# Designing a minibinder against a bacterial DUF3168 protein

A tyrosine stood on a loop at one edge of the binding site, in a cluster of aromatic and proline residues. Beside it ran strands bearing acidic and hydrophobic side chains. This surface belonged to the target, a bacterial DUF3168 domain-containing protein, possibly represented by just one domain. All structures and binding effects described here were computed, and none were measured.

Target sequence: MNDYNILQALRGVYVTSTTTTSDNTSYIDPPESFSPYGKPLWFDEDFIPATSDTMGKTKQSGDSDRGIYQITVYTPINVGDYGKSMSDAVSAIKAVFFNGASNVYQGQKVDILDVTAQGQSENESWVRRIISINYLTFSTR

Starting binder sequence: SDLERLKAIIRRWGEAFDRIKKRYKRFMRFAPDSPKDRKSIKELFKESLKWVKKLFLEEVKEFMEETDLDDELVERMVDDFFRELERQ

Computed backbone of the complex, before any changes:
């Protein structure tokens, strides 16, 4: 189990999206220079690593290798585009994260099982929408 | 063992919650001098916690359905985890 290589494989898919730029994502452990303020579109990522089943005695070890990667999309409130920028960003993420998509980073393969855009919410500053990406990994070696 | 699997689940999700806390602290450190934006960041943090708690509980439910570990023990460990999470 190699959590960094899993995360990098997922990020390798994410960065192929047409909606990402060099500075619009708050990655885990970002440089101090990232700021959400003033951006017309930004993202953050959450990563829940798959659990290695080295102790497993069941034939469910493949299920215990599942993890969750989340990309959350943000646009400012009151943009005046009737939701277009949010809709376009969500579509761009789903265009690269779909059932059957895969990637490899340094021998670590990740398969995308299922992608769900969750309900939208908003507050006084941002409109927000979570995209949940369930992935499957296999141990290298 | 099923107990060690539960401890691993709790540790894994605890790490995810810690990353969310770190992100929130970082956003607040660089927040503009705007009460609205500071309030909005706090609301994003609460929403992120609520969502990830929901996912965690779904995984715990599946764990309880797949194992013979005592349900009362599992519930107690999860409650302890949430108390620690709330305490900060």
């Amino acid at each position: 189990m190699n959590d960094y290589n899993i995360l990098q494989a997922l990020r390798g898919v994410y960065v192929t999206s047409t909606t990402t730029t060099s500075d619009n994502t708050s990655y885990i452990d970002p440089p101090e220079s990232f700021s959400p303020y003033g951006k017309p579109l930004w993202f953050d990522e959450d990563f829940i690593p798959a659990t290695s089943d080295t102790m497993g005695k069941t034939k469910q070890s493949g299920d215990s290798d599942r993890g969750i990667y989340q990309i959350t999309v943000y646009t400012p409130i009151n943009v005046g585009d009737y939701g277009k920028s949010m809709s376009d960003a969500v579509s761009a993420i789903k265009a690269v994260f779909f059932n059957g998509a895969s990637n490899v980073y340094q021998g670590q393969k990740v398969d995308i099982l299922d992608v769900t855009a969750q309900g939208q919410s908003e507050n006084e500053s941002w409109v927000r929408r979570i995209i949940s990406i369930n992935y499957l990994t296999f141990s290298t070696r | 063992s099923d107990l060690e699997r539960l401890k691993a689940i709790i540790r894994r999700w605890g790490e995810a919650f810690d990353r969310i806390k770190k992100r929130y602290k970082r956003f607040m450190r660089f927040a503009p001098d705007s009460p609205k934006d500071r309030k909005s960041i706090k609301e994003l943090f609460k929403e992120s916690l609520k969502w990830v708690k929901k996912l965690f509980l779904e995984e715990v439910k599946e764990f309880m359905e797949e194992t013979d570990l005592d349900d009362e023990l599992v519930e107690r460990m999860v409650d302890d985890f949430f108390r620690e999470l709330e305490r900060q």

The 88-residue minibinder met the target with two helices and the loop between them. Binder F27 lay near that tyrosine, target Y37, while binder R23 faced target D44 and D46. A script chose the mutations, and each mutant was built from and compared with the template, the best design up to that point. Mutations always refer to the binder.

## 1. A16E, R23N, F27D, A31F

My guess from the predictions is that A16E, R23N, F27D and A31F together greatly weakened binding. The mutant could not be placed reliably on the target. In the template, R23 on helix 1 formed salt bridges with target D44 and D46, and F27 nestled against target F34, P36 and W42. Removing a complementary charge and putting aspartate among rings were both plausible causes.

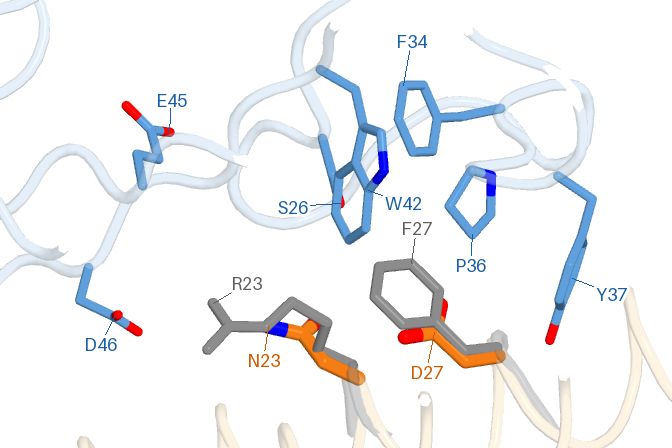
F27D and R23N are overlaid on the template's pose near target F34, W42 and D46, with old side chains gray, new ones orange and target residues blue. These views use one predicted model apiece and draw its polar contacts as dashes; a bond that most other predictions lack is treated as absent in the text.

## 2. I20K, P32G, K46Q, W51H

Introduced together, I20K, P32G, K46Q and W51H were a large setback for predicted binding, despite a new salt bridge from K20 to target D46. On helix 2, H51 kept tryptophan's hydrogen bond to target Q70 but no longer lay against that residue. Loop residue G32 lost proline's contact with target Y37. A smaller ring and a floppier loop may both have hurt.

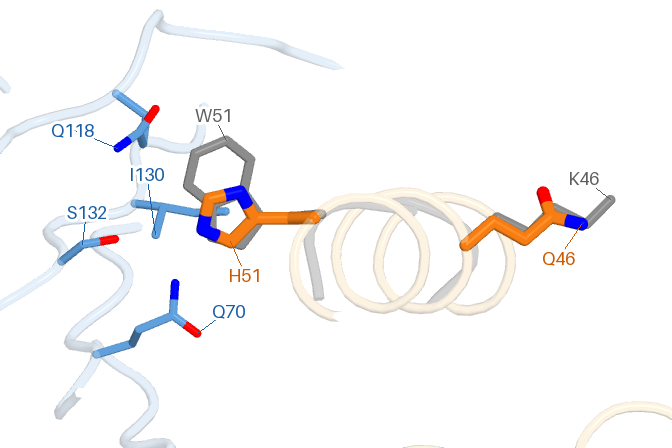
W51H and K46Q are shown with target Q70, Q118 and I130.

## 3. R5Y, F30Q, S48D

Our model suggested that R5Y, F30Q and S48D enhanced recognition of the target. Y5 reached target T51 and T54, where arginine had made no lasting contact. Phenylalanine at position 30 had only grazed target Y37, whereas glutamine's amide hydrogen-bonded to the backbone of target E32 and F34. D48 turned a hydrogen bond with target R128 into a salt bridge, though close to the acidic target D44 and D46. All three mutations entered the template, their separate contributions unknown.

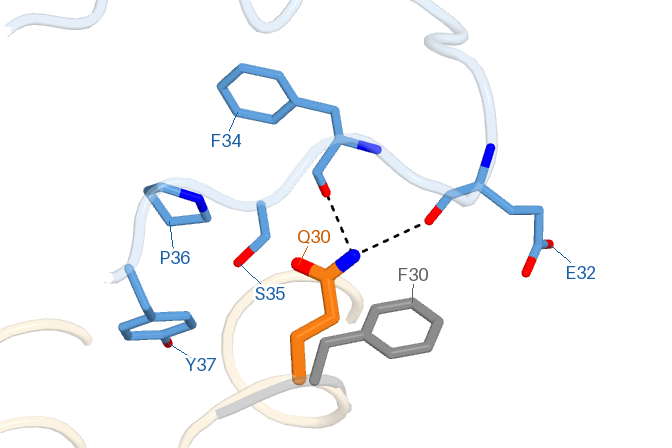
F30Q is shown beside the target loop from E32 to Y37.

## 4. Y5R, W13F, F27Y, D48E

Consider Y5R, W13F, F27Y and D48E, which left predicted binding about the same. F13 still touched target I48, and E48 still paired with target R128. Y27 kept the aromatic contacts and added hydrogen bonds to target S26 and D44, while R5 mostly withdrew from the target. Gains and losses may have cancelled, and the template was kept.

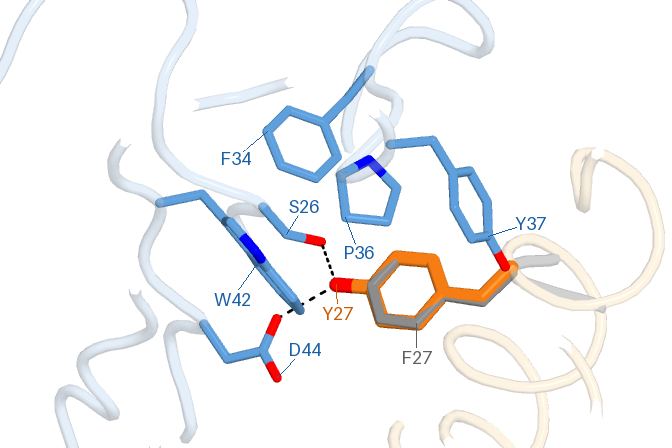
F27Y is shown with target S26, F34, W42 and D44.

## 5. Q30D, E47Y, L55R

Adding Q30D, E47Y and L55R was expected to make binding weaker. Aspartate at position 30 lacked glutamine's donor group and lost the bonds to the target backbone. On helix 2, Y47 leaned against target R128 but gave up glutamate's salt bridge to it and a hydrogen bond to target S121. R55, like the leucine before it, only brushed the target.

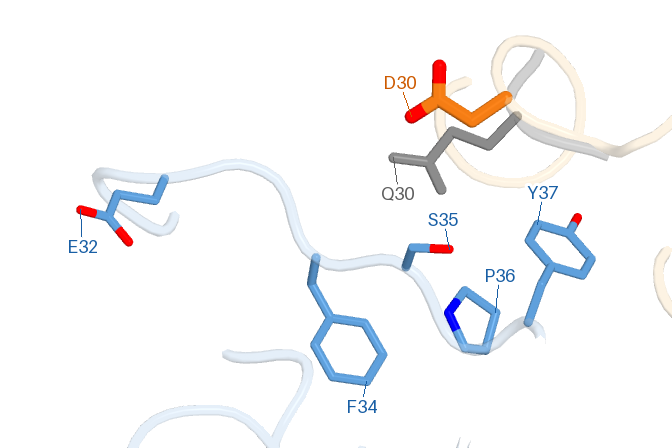
Q30D is shown with target E32, F34 and Y37.

## 6. F27V, M28R, P32A

My reading of the predictions is that F27V, M28R and P32A weakened binding sharply. V27 kept the backbone hydrogen bond to target Y37 but no longer reached target S26, F34 or W42, suggesting that hydrophobicity without a large ring was insufficient. R28 and A32 also fell out of contact with target Y37.

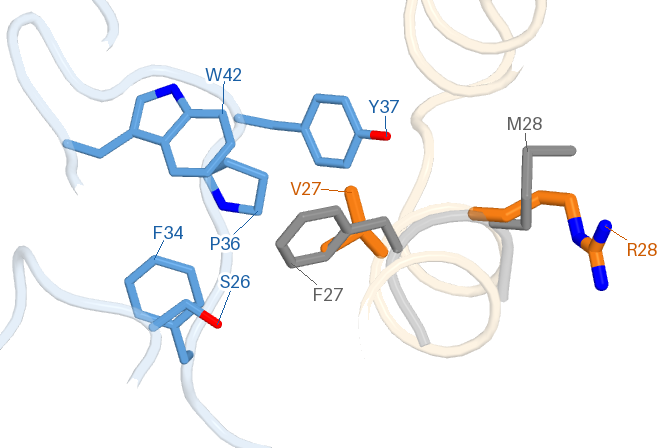
F27V and M28R are shown with target F34, Y37 and W42.

## 7. R23L, A31G, D48N

Introduced into the template, R23L, A31G and D48N were a major predicted setback for binding, and the binder settled in a different orientation. Neutral side chains could not sustain the salt bridges from position 23 to target D44 and D46, or from position 48 to target R128. Those charge pairs may have helped position the helices.

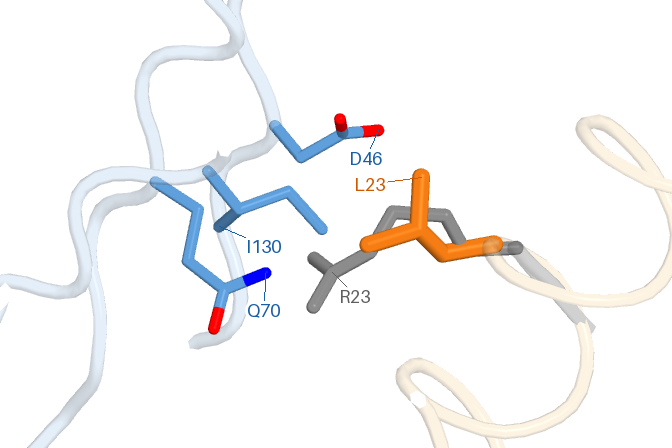
R23L is shown near target D46, Q70 and I130, with the old binder overlaid on the new pose.

## 8. R19N, F27Y, D37G

Our model suggested that R19N, F27Y and D37G had little effect on recognition of the target. N19 still rested against target I28, and Y27 again filled the aromatic site while bonding to target S26 and D44. G37 lost aspartate's contacts with target Y37 and S125, which were either dispensable or compensated. The template was retained.

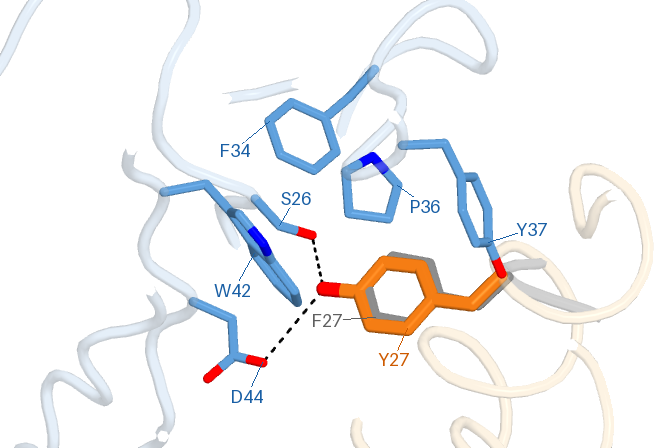
F27Y is shown among target S26, P36, W42 and D44.

## 9. F27K, Q30M, A31W, S40Q

Consider F27K, Q30M, A31W and S40Q, which made predicted binding far worse and left no trustworthy model of the complex. Lysine replaced the ring at position 27, and methionine removed Q30's bonding amide. Larger residues also replaced A31, which had touched target Y37, and S40, which had bonded to target N123 and S125. Crowding there was possible but unproven.

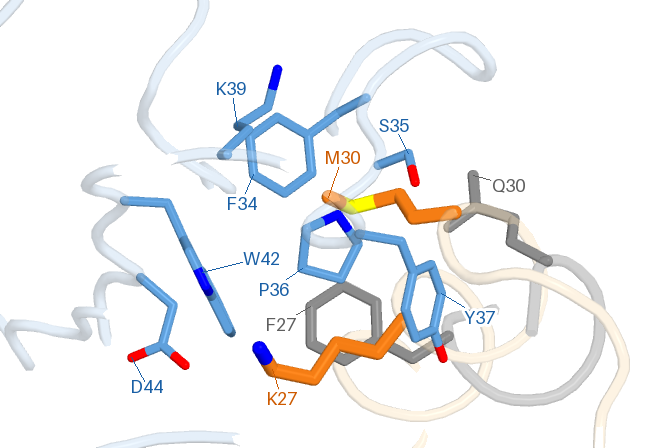
F27K and Q30M are overlaid on the template's pose near target F34, Y37 and W42.

## 10. A16E, Q30W, E59K

Adding A16E, Q30W and E59K made binding weaker in the model. E16 on helix 1 touched target I48 but brought a negative charge close to target D46, which probably repelled it. W30 exchanged glutamine's loop contacts for an interaction with target S33. Position 59 remained at the fringe.

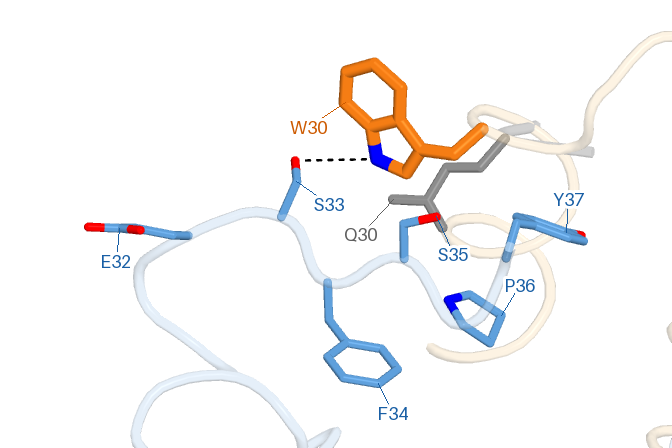
Q30W is shown with target E32, S33 and F34.

## 11. Y24F, Q30P, E43A, L44F

My guess from the model is that Y24F, Q30P, E43A and L44F left binding essentially unchanged, so the template stayed. F44 preserved leucine's contacts with target Y74, W126 and R128 and also reached target N123. Positions 24 and 43 were marginal. P30 lost all of glutamine's contacts, a warning against blaming earlier predicted declines on position 30 alone.

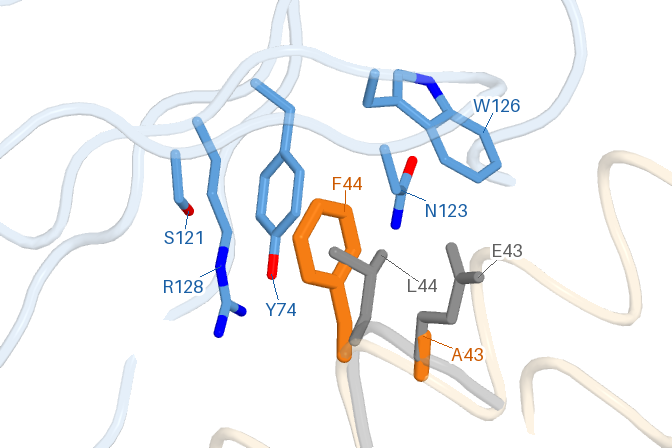
L44F and E43A are shown with target Y74, N123, W126 and R128.

## 12. K22W, R23Y, A31M

Introduced as a set, K22W, R23Y and A31M were a severe setback for predicted binding, and no dependable placement emerged. K22 had made no lasting contact in the template. The likelier causes were the loss of R23's charge opposite target D44 and D46 and extra bulk at position 31, beside target Y37.

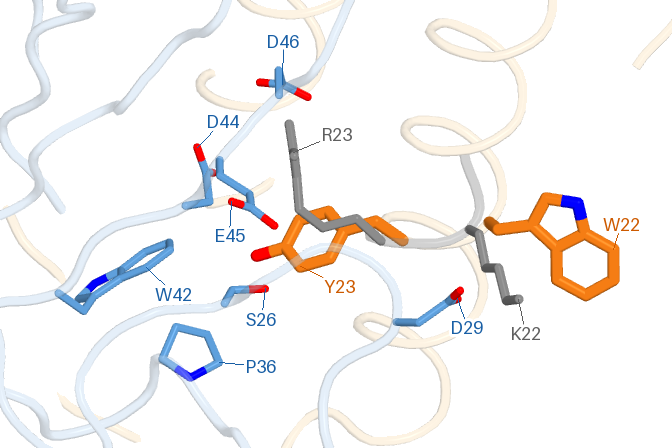
R23Y and K22W are overlaid on the template's pose near target D29, D44 and D46.

## 13. I41D, E43N, L55V

Our model suggested that I41D, E43N and L55V strongly hindered recognition of the target. I41 on helix 2 had lain against target Y37 and W126. Aspartate kept only a hydrogen bond to that tyrosine, and neighbouring binder S40 lost its bonds to target S125. A charge probably suited this aromatic patch poorly. N43 bonded to target E124, and V55 stayed peripheral.

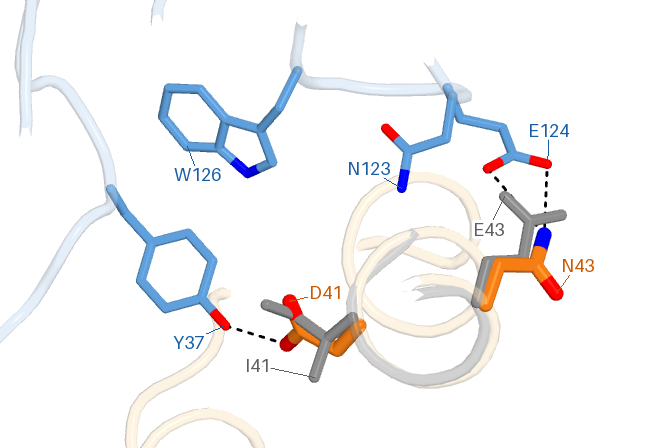
I41D and E43N are shown with target Y37, E124 and W126.

## 14. R23Q, A31E, E43Q

Consider R23Q, A31E and E43Q, which worsened predicted binding. Q23 hydrogen-bonded to target S26 and D44, but a neutral amide could not reproduce arginine's salt bridges. E31 only skimmed target Y37, while Q43 moved against target N123. Polarity alone seemed a poor substitute for charge at position 23.

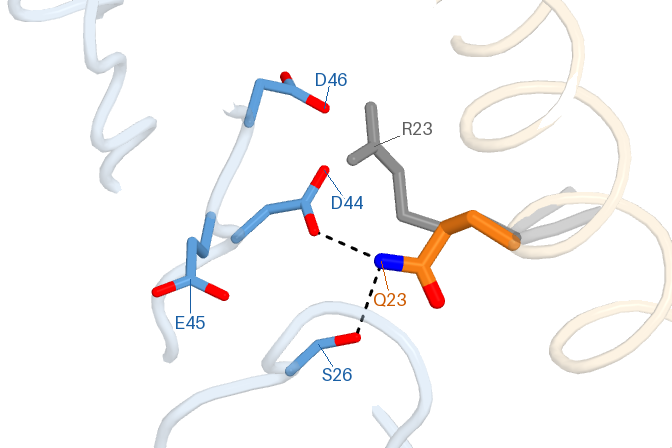
R23Q is shown with target S26, D44 and D46.

## 15. Y5A, K22Q, K36W, E43V

Adding Y5A, K22Q, K36W and E43V was predicted to make binding weaker. A5 touched target M55 instead of target T51 and T54, W36 kept lysine's contact with target E124, and the other two positions contributed little. Because mutant 4 had tolerated losing Y5, the contacts did not clearly explain this decline.

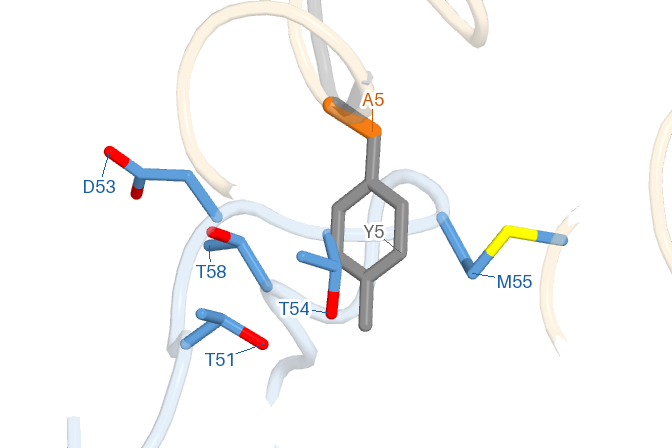
Y5A is shown with target T51, T54 and M55.

## 16. R12K, A16V, I41M, L44M

My reading of the model is that R12K, A16V, I41M and L44M strengthened binding. K12 gave up a salt bridge to target D3 but hydrogen-bonded to target P49's backbone and to target T51. V16 sat against target I48, which alanine had scarcely reached. The longer, flexible M41 added target P36 and W42 to isoleucine's contacts, and M44 kept leucine's partners. Fuller hydrophobic contact was a plausible explanation, though no mutation was isolated. All four joined the template.

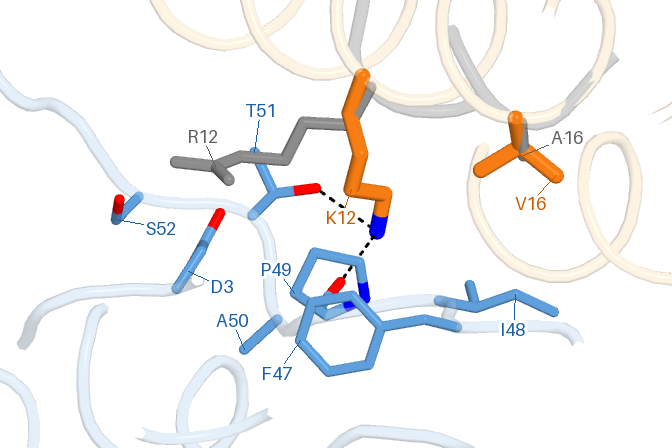
R12K and A16V are shown with target I48, P49 and T51.

## 17. S1D, D2N, V16F, P32E

Introduced into this binder, S1D, D2N, V16F and P32E were a roughly neutral change for predicted binding. F16 spread across target D46 and I48. Meanwhile N2 lost a salt bridge to target K59, E32 lost contact with target Y37, and D1 stayed clear of the target. None was carried forward.

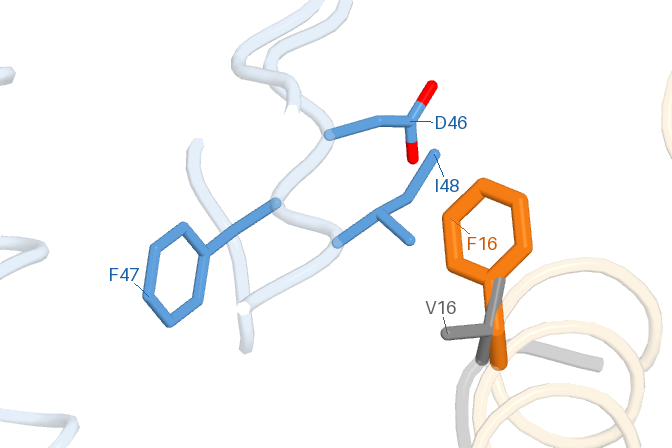
V16F is shown with target D46, F47 and I48.

## 18. R23K, M28V, W51N

Our model suggested that R23K, M28V and W51N hindered recognition of the target. K23 kept the salt bridges but lost arginine's hydrogen bond to the backbone of target E45. The small N51 abandoned target Q70 and Q118 and only grazed target I130. Either loss could have mattered, while position 28 changed little.

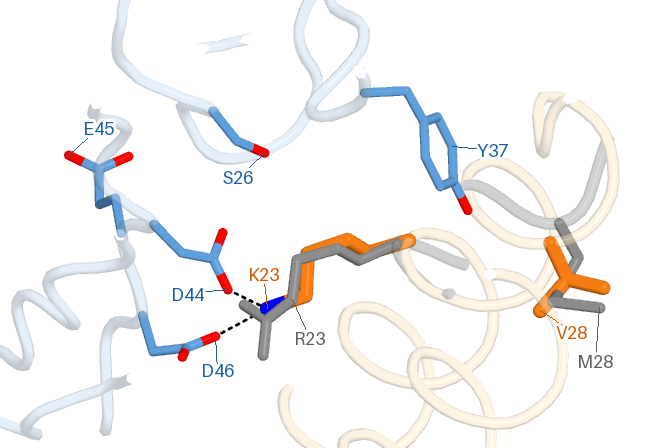
R23K and M28V are shown with target Y37, D44, E45 and D46.

## 19. S1D, R19I, R23T, D48Y

Consider S1D, R19I, R23T and D48Y, which greatly worsened predicted binding. The binder shifted, bringing I19 to target I48 and Y48 to target Q70, Q118 and I130. As in mutant 7, positions 23 and 48 had both lost their charges, again suggesting that their salt bridges helped set the orientation.

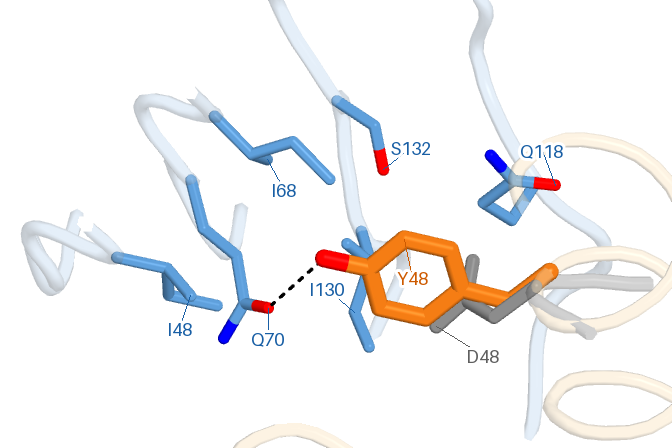
D48Y is shown near target Q70, Q118 and I130, with the old binder overlaid on the new pose.

## The final design

Mutant 16 was the best design overall, carrying R5Y, R12K, A16V, F30Q, I41M, L44M and S48D. Its predicted binding was far better than the starting binder's, and its interface was modelled with confidence.

Final binder sequence: SDLEYLKAIIRKWGEVFDRIKKRYKRFMRQAPDSPKDRKSMKEMFKEDLKWVKKLFLEEVKEFMEETDLDDELVERMVDDFFRELERQ

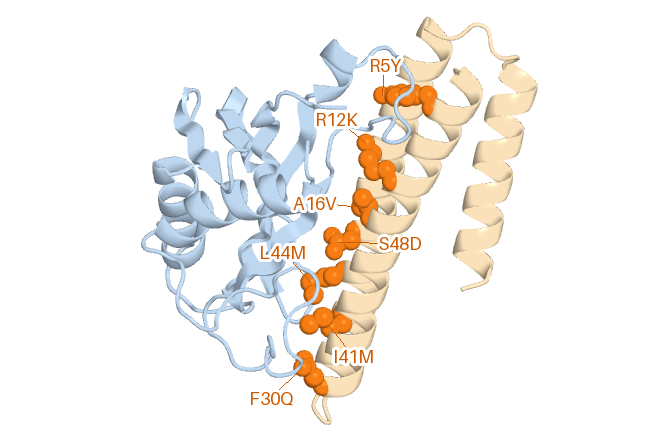
The final complex is shown with the target pale blue, the binder pale orange and the side chains that differ from the start as orange spheres.

## What the target wanted

Although mutations always came in groups, the predictions consistently favored arginine at binder position 23, facing target D44 and D46, and phenylalanine or tyrosine at 27, against target F34, P36 and W42. They also favored tryptophan at 51, over target Q70, Q118 and I130, and acids at 47 and 48, beside target R128.

Hydrophobic side chains suited binder positions 13 and 16, against target I48, and 41 and 44, around target W126. Alanine at 31 and serine at 40 fitted close to the target's loops. Y5, K12 and Q30 supplied useful-looking hydrogen bonds, but none was shown to be essential.

The predictions disfavored mutants that replaced binder R23, removed the ring at 27, shrank W51, enlarged A31, or put an acid at 16 or 41. Above all, they favored keeping the charge pairs intact while filling the hydrophobic patches beside them.